# Substitutions in a minibinder designed against AP-4-A phosphorylase

The target is AP-4-A phosphorylase from the Microgenomates group.

Target sequence: MHNHAPHNYNCPLCLAIQGIESDATMMKQADIFYRDDLVMAAINSKFIGNNPGHIIVFPVTHYENLYDLPEKEGNRIMNIAKEITLALKEIRKCDGTMILQNNEPASGQHAFHYHLHIFPRFEGDELHANMSDSRVATPEERKPFSSAMKEYFNK

Starting binder sequence: MTLKEKMKEFLKLKGINPDDVELLIQNLTKESALVNVKFKNGKYKFFLILDKEEFMENVGKGKEKVKEV

Predicted structure:
């Protein structure tokens, strides 16, 4: 077992999945632009580097990391990630997309619930060099990004 | 005057020569846009316009309706 969550871990993604807005999670319900029976997708609460408005995709059932993720959830996550990358190409006119997922603290996992990050990328954007530069964006800053994704997924 | 032209006016007021940057307008919603400003050294800044009409009306009047994000 390679789980690192402390005893009585109050998972911020599980709180968001339950519809809870509180100091225990940075995610607002308005950040969420997609949900089905297996997965949820939202605008990330933090803007990282020079990359505002990136997405996370995560299972509705709590699995801490890739090692515990069932095949069915994994397949759905990748299918939804494909749709999200196409949306980003259209909305953000990015030169590419990057997907990453961290397992365990040594790799940079800080929330102990599996989540796939999806970034719009621009030639020369230096995201890797600025990955540690982050801030919590306000709900007002995040809303245009989630609204754009909602429009895309709802036509 | 276009949003891009108005953004160039805003940048000039901020001491940024518009001829030294590339602008990419990402229209997020009917009301909002994200402007990606790419400098010659390869660095980026993103400016979030929460209300395009308000921004167009107020640039140059000392009322800035844009957030660097």
């Amino acid at each position: 077992m390679h789980n690192h969550a402390p005893h009585n871990y109050n998972c911020p993604l599980c709180l968001a999945i339950q519809g809870i807005e509180s100091d225990a999670t940075m995610m607002k319900q308005a950040d969420i632009f997609y949900r089905d029976d297996l997965v949820m997708a939202a605008i990330n609460s933090k803007f990282i580097g020079n990359n505002p408005g990136h997405i996370i995709v995560f299972p509705v059932t709590h699995y801490e990391n890739l090692y515990d993720l069932p095949e069915k959830e994994g397949n759905r996550i990748m299918n939804i990630a494909k749709e999200i990358t196409l949306a980003l190409k259209e909305i953000r006119k990015c030169d590419g997309t990057m997907i990453l997922q961290n397992n365990e603290p040594a790799s940079g996992q800080h929330a102990f619930h599996y989540h796939l990050h999806i970034f719009p990328r621009f030639e020369g954007d230096e995201l890797h060099a600025n990955m540690s530069d982050s801030r919590v964006a306000t709900p007002e800053e995040r809303k245009p990004f989630s609204s754009a994704m909602k429009e895309y997924f709802n036509k | 005057m276009t949003l891009k032209e108005k953004m160039k006016e805003f940048l000039k007021l901020k001491g940024i020569n518009p001829d030294d940057v590339e602008l990419l307008i990402q229209n997020l919603t009917k009301e909002s846009a994200l402007v990606n400003v790419k400098f010659k050294n390869g660095k980026y800044k993103f400016f979030l316009i929460l209300d395009k009409e308000e921004f167009m009306e107020n640039v140059g009047k000392g009322k800035e309706k844009v957030k660097e994000v």

All structures and binding changes described here are computational predictions, not experimental observations.

## Variant 1

Changing the binder's threonine 29 to aspartate, serine 32 to threonine and tyrosine 44 to arginine gives much worse predicted binding. In the template, initially the starting design, these positions contact the target's Ser147, Pro144 and Phe122–Asp125 stretch, respectively. The variant has no reliable modelled placement, and no single substitution can be blamed.

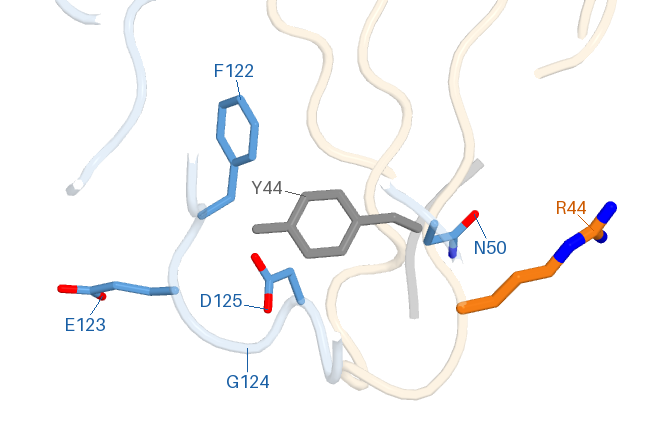
Tyrosine 44 to arginine, overlaid on the template's pose near target Asn50 and Phe122–Asp125, with the old side chain gray, the new one orange and target residues blue. The close-ups each come from a single predicted structure, whose polar contacts are dashed; some don't hold up in repeat predictions, and the text doesn't count them.

## Variant 2

With leucine 24 to valine, lysine 38 to isoleucine and tyrosine 44 to methionine, the binder is far less likely to bind, by the model. Its position becomes uncertain. Shortening Leu24 and removing the Tyr44 ring may both reduce packing on target Phe122; Lys38 only grazes target Glu123.

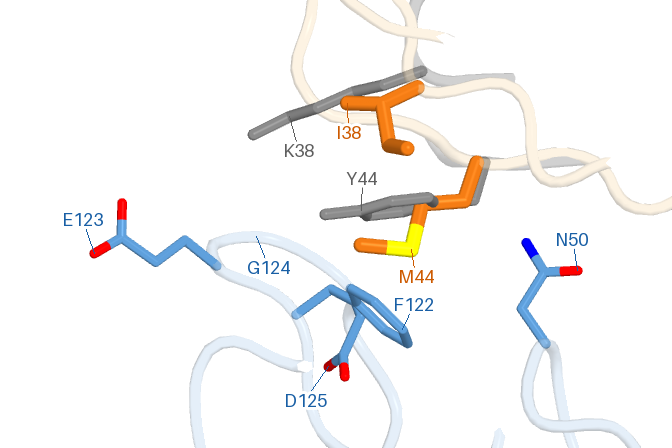
Tyrosine 44 to methionine and lysine 38 to isoleucine, overlaid on the template's pose near target Phe122–Asp125.

## Variant 3

Leucine 24 to arginine alone is predicted to bind much worse. The leucine, on the binder's first strand, rests against target Lys93 and Phe122. No convincing complex emerges with arginine, perhaps because it replaces nonpolar packing with positive charge near that lysine.

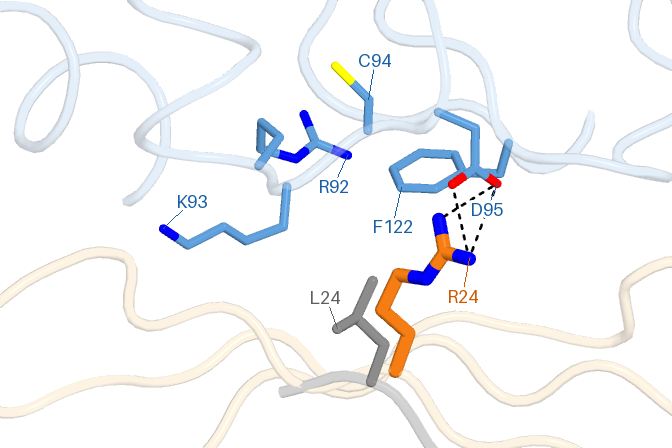
Leucine 24 to arginine, beside target Arg92, Lys93 and Phe122.

## Variant 4

Together, glutamine 26 to isoleucine, leucine 34 to alanine and lysine 38 to leucine make binding far less likely, by the model, and leave the docking unresolved. Isoleucine cannot reproduce the side-chain hydrogen bonding of Gln26 to target Arg92, and alanine offers less surface than Leu34 to target Pro52 and Phe145. Either could contribute.

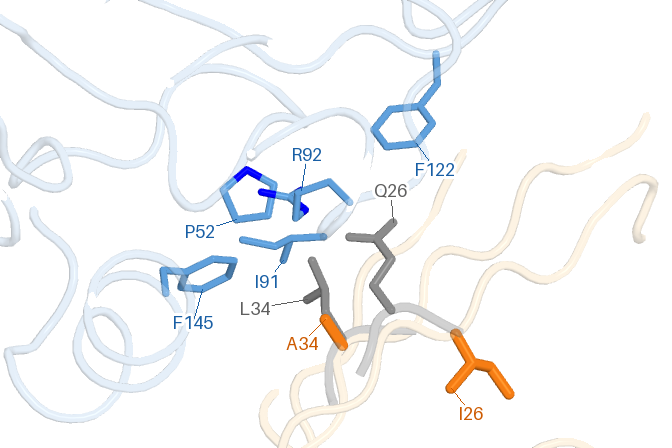
Glutamine 26 to isoleucine and leucine 34 to alanine, overlaid on the template's pose near target Pro52, Arg92 and Phe145.

## Variant 5

Glutamine 26 to phenylalanine, leucine 28 to phenylalanine and leucine 34 to glutamate yield much worse predicted binding, with no dependable placement. Leu28 originally lies against target Pro144 and Phe145. Possible causes include losing hydrogen bonds to target Arg92 and bringing a charge toward the nonpolar target residues Pro52 and Phe145.

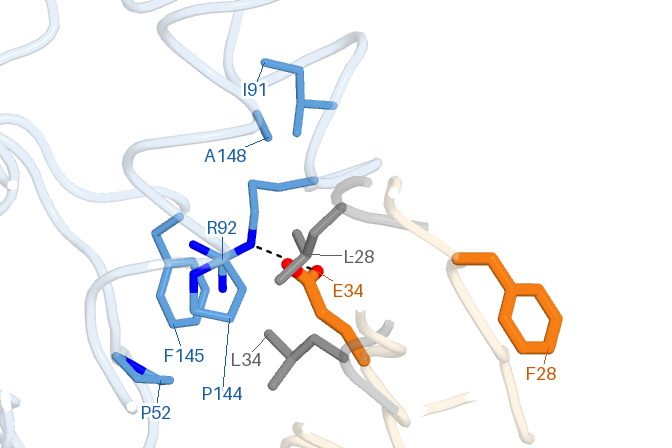
Leucine 34 to glutamate and leucine 28 to phenylalanine, near target Pro52, Pro144 and Phe145.

## Variant 6

The combination of glutamine 26 to methionine, leucine 28 to phenylalanine and phenylalanine 46 to leucine is predicted to bind far worse. Phe28 gains contact with target Ile91, Arg92 and Ala148. However, Met26 touches target Arg92 without hydrogen bonding, and Leu46 keeps target Pro52 but loses Asn50 and Phe122. These losses, with others at binder Leu24, Thr29 and Tyr44, may outweigh the added packing.

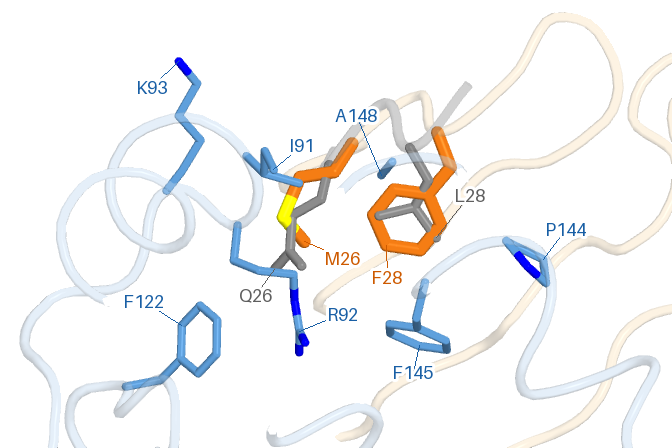
Leucine 28 to phenylalanine and glutamine 26 to methionine, near target Ile91, Arg92 and Phe145.

## Variant 7

On its own, tyrosine 44 to arginine is predicted to bind better, and becomes the template. This third-strand position gives up packing on target Gly124 and Asp125 but retains Phe122 and a hydrogen bond to the Glu123 backbone. Its own backbone now bonds to target Asn50, which may explain the gain. The result of variant 1 therefore probably involves the substitutions at 29 or 32.

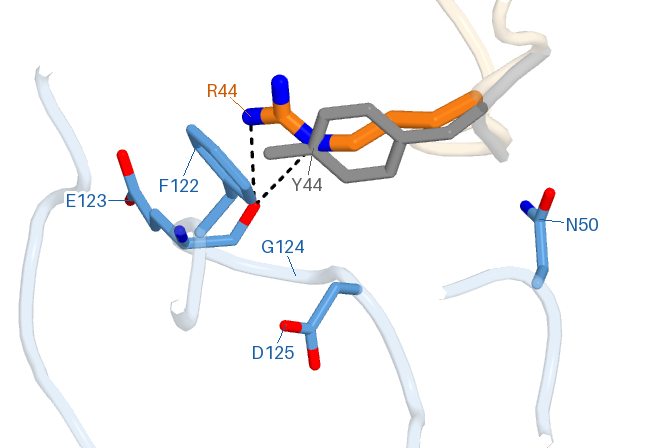
Tyrosine 44 to arginine, beside target Asn50, Phe122 and Glu123.

## Variant 8

Introducing glycine 42 to serine, arginine 44 to leucine and leucine 50 to isoleucine leaves the design much less likely to bind, by the model. In the template, Gly42 skims target Gly124 and Leu50 meets target Glu140. Leucine lacks arginine's reach and polar tip, but without a trustworthy complex the cause remains open.

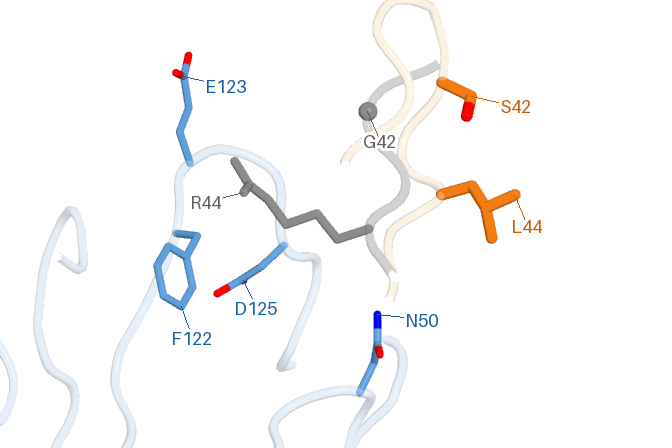
Arginine 44 to leucine and glycine 42 to serine, overlaid on the template's pose near target Asn50, Phe122 and Glu123.

## Variant 9

Predicted binding is better with isoleucine 25 to valine, leucine 28 to glutamate and leucine 50 to phenylalanine, and all three enter the template. Where Ile25 only brushed target Lys93, the Val25 backbone hydrogen-bonds to it. Phe50 extends its packing from target Glu140 to Glu141. Glu28 leaves target Pro144 and Phe145, scarcely contacting Glu151, while binder Asn27 settles against target Ile91 and Arg92 and forms a backbone-to-backbone hydrogen bond with Ile91. A loop rearrangement may be responsible, though no substitution is isolated.

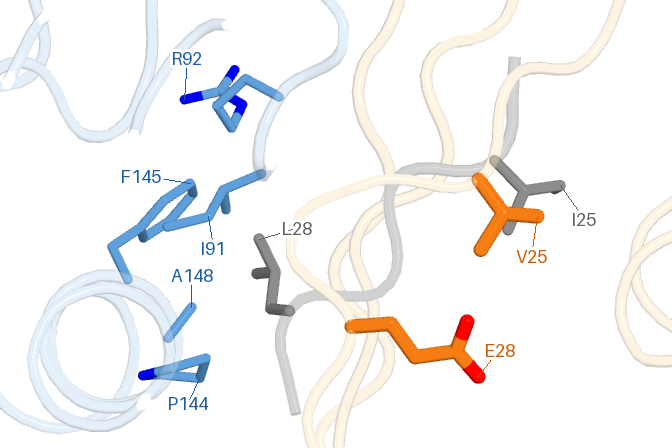
Leucine 28 to glutamate and isoleucine 25 to valine, near target Ile91, Arg92, Pro144 and Phe145.

## Variant 10

Leucine 34 to glutamine is far less likely to bind, by the model. Leu34, on the second strand, contacts target Phe145 in the current template. A polar amide probably suits that ring poorly, and the binder no longer docks convincingly.

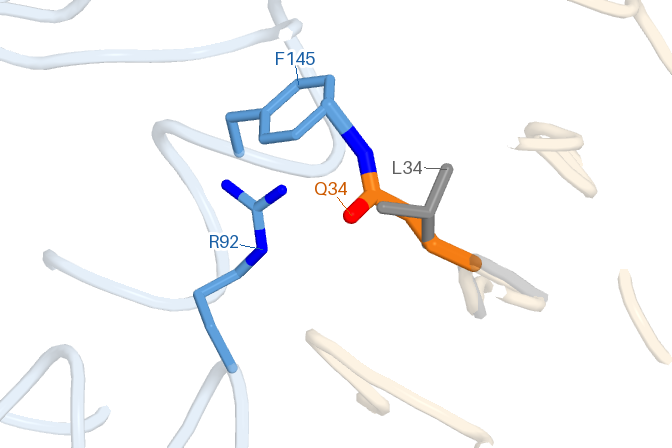
Leucine 34 to glutamine, beside target Arg92 and Phe145.

## Variant 11

Changing lysine 67 to tyrosine produces much worse predicted binding. On the fourth strand, Lys67 forms a salt bridge with target Glu141. Tyrosine still packs there and hydrogen-bonds, but lacks the complementary charge, which may be decisive. Binder Asn27 also loses target Arg92 and its bond to the Pro144 backbone, although some packing is gained elsewhere.

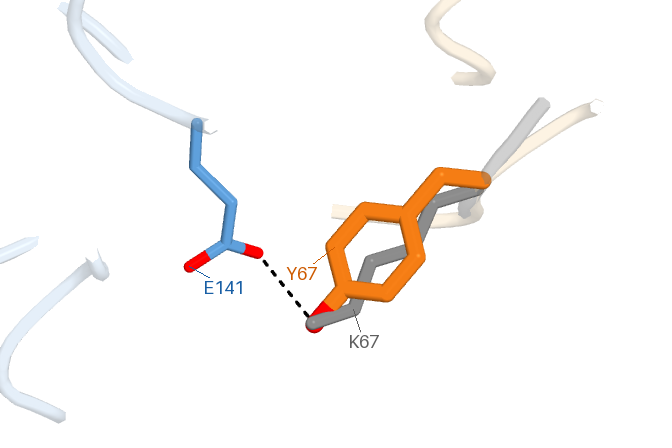
Lysine 67 to tyrosine, beside target Glu141.

## Variant 12

Lysine 67 to phenylalanine is likewise predicted to bind far worse. The ring keeps no stable contact with the target, and binder Asn27 suffers the same losses. Both aromatic replacements suggest that target Glu141 favors a positive partner.

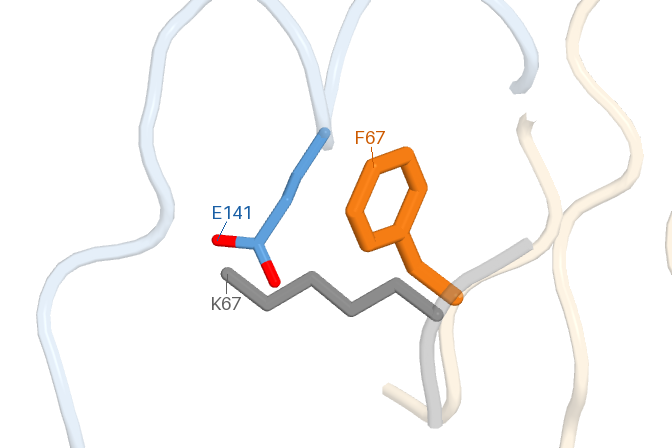
Lysine 67 to phenylalanine, near target Glu141.

## Variant 13

Substituting leucine 34 to valine makes binding much less likely, by the model, with no well-defined complex. Valine is nonpolar but shorter and may not reach target Phe145, so hydrophobicity alone appears insufficient.

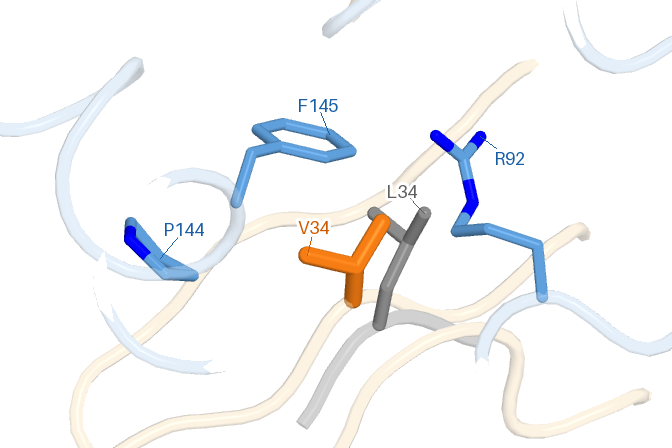
Leucine 34 to valine, near target Pro144 and Phe145.

## Variant 14

A variant carrying glutamine 26 to methionine, threonine 29 to glutamine and leucine 48 to isoleucine is predicted to bind much worse. Ile48 preserves packing on target Glu141, Pro144 and Phe145. Gln29 keeps target Ala148, trades Ser147 for Pro144 and Glu151, and bonds to the Pro144 backbone. Binder Arg44 gains a salt bridge to target Asp95. Yet Met26 disengages from target Arg92, and the backbone bonds of binder Val25 and Asn27 to target Lys93 and Ile91 disappear, plausibly the greater cost.

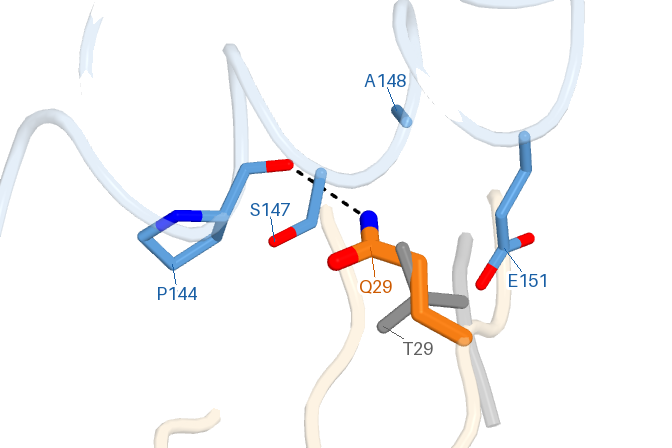
Threonine 29 to glutamine, near target Pro144, Ser147, Ala148 and Glu151.

## Variant 15

With leucine 34 to tryptophan, predicted binding is far worse and the binder's placement is uncertain. The indole may be too bulky for the space beside target Phe145. Taken with glutamine and valine, this points to a need for both nonpolar character and close fit.

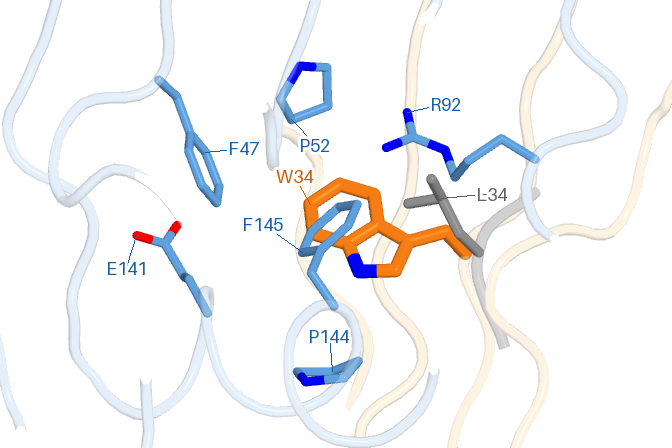
Leucine 34 to tryptophan, near target Phe47, Pro52 and Phe145.

## Variant 16

Asparagine 27 to valine is less likely to bind, by the model, though the drop is smaller than for the other rejected variants. Valine keeps the backbone bond to target Ile91 and packing on Ile91, Arg92 and Phe145. It touches target Pro144 but cannot replace the amide's hydrogen bond to that backbone, a likely reason for the decline. Binder Val69 also loses its bond to target Arg135.

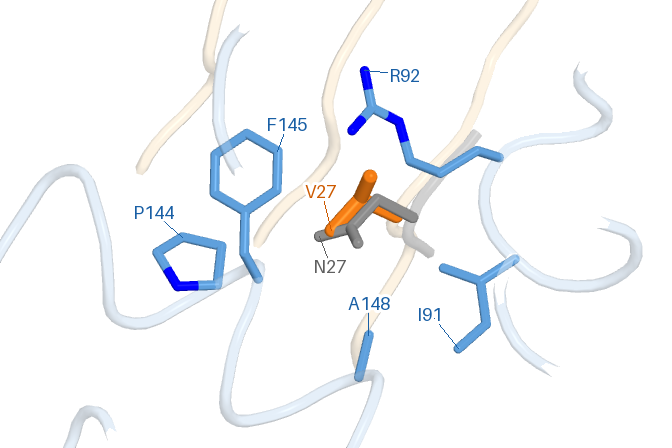
Asparagine 27 to valine, near target Ile91, Arg92, Pro144 and Phe145.

## Final design and target preferences

Variant 9 is the best overall and is predicted to bind far better than the starting design, with a confidently modelled interface. It carries isoleucine 25 to valine, leucine 28 to glutamate, tyrosine 44 to arginine and leucine 50 to phenylalanine.

Final binder sequence: MTLKEKMKEFLKLKGINPDDVELLVQNETKESALVNVKFKNGKRKFFLIFDKEEFMENVGKGKEKVKEV

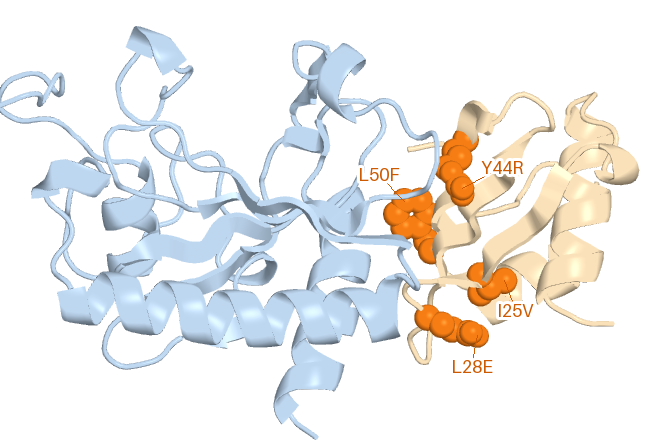
The final complex, with the target pale blue, the binder pale orange and side chains that differ from the start shown as orange spheres.

The predictions favor a hydrogen-bonded edge along target Ile91–Lys93, supplied by the binder's Val25 backbone and the amide residues Gln26 and Asn27, with Leu24 packing alongside. They favor leucine at 34 against target Phe145, arginine at 44 beside target Phe122 and Glu123, and lysine at 67 opposite target Glu141. Binder Phe46, Leu48, Phe50 and Val69 provide further nonpolar packing, and Lys43 pairs with target Glu126, although none is tested alone.

The predictions argue against arginine at 24, aromatic rings at 67, and polar, shorter or bulkier residues at 34. They also disfavor exchanging the amide at 27, and probably that at 26, for a nonpolar side chain, even where packing increases.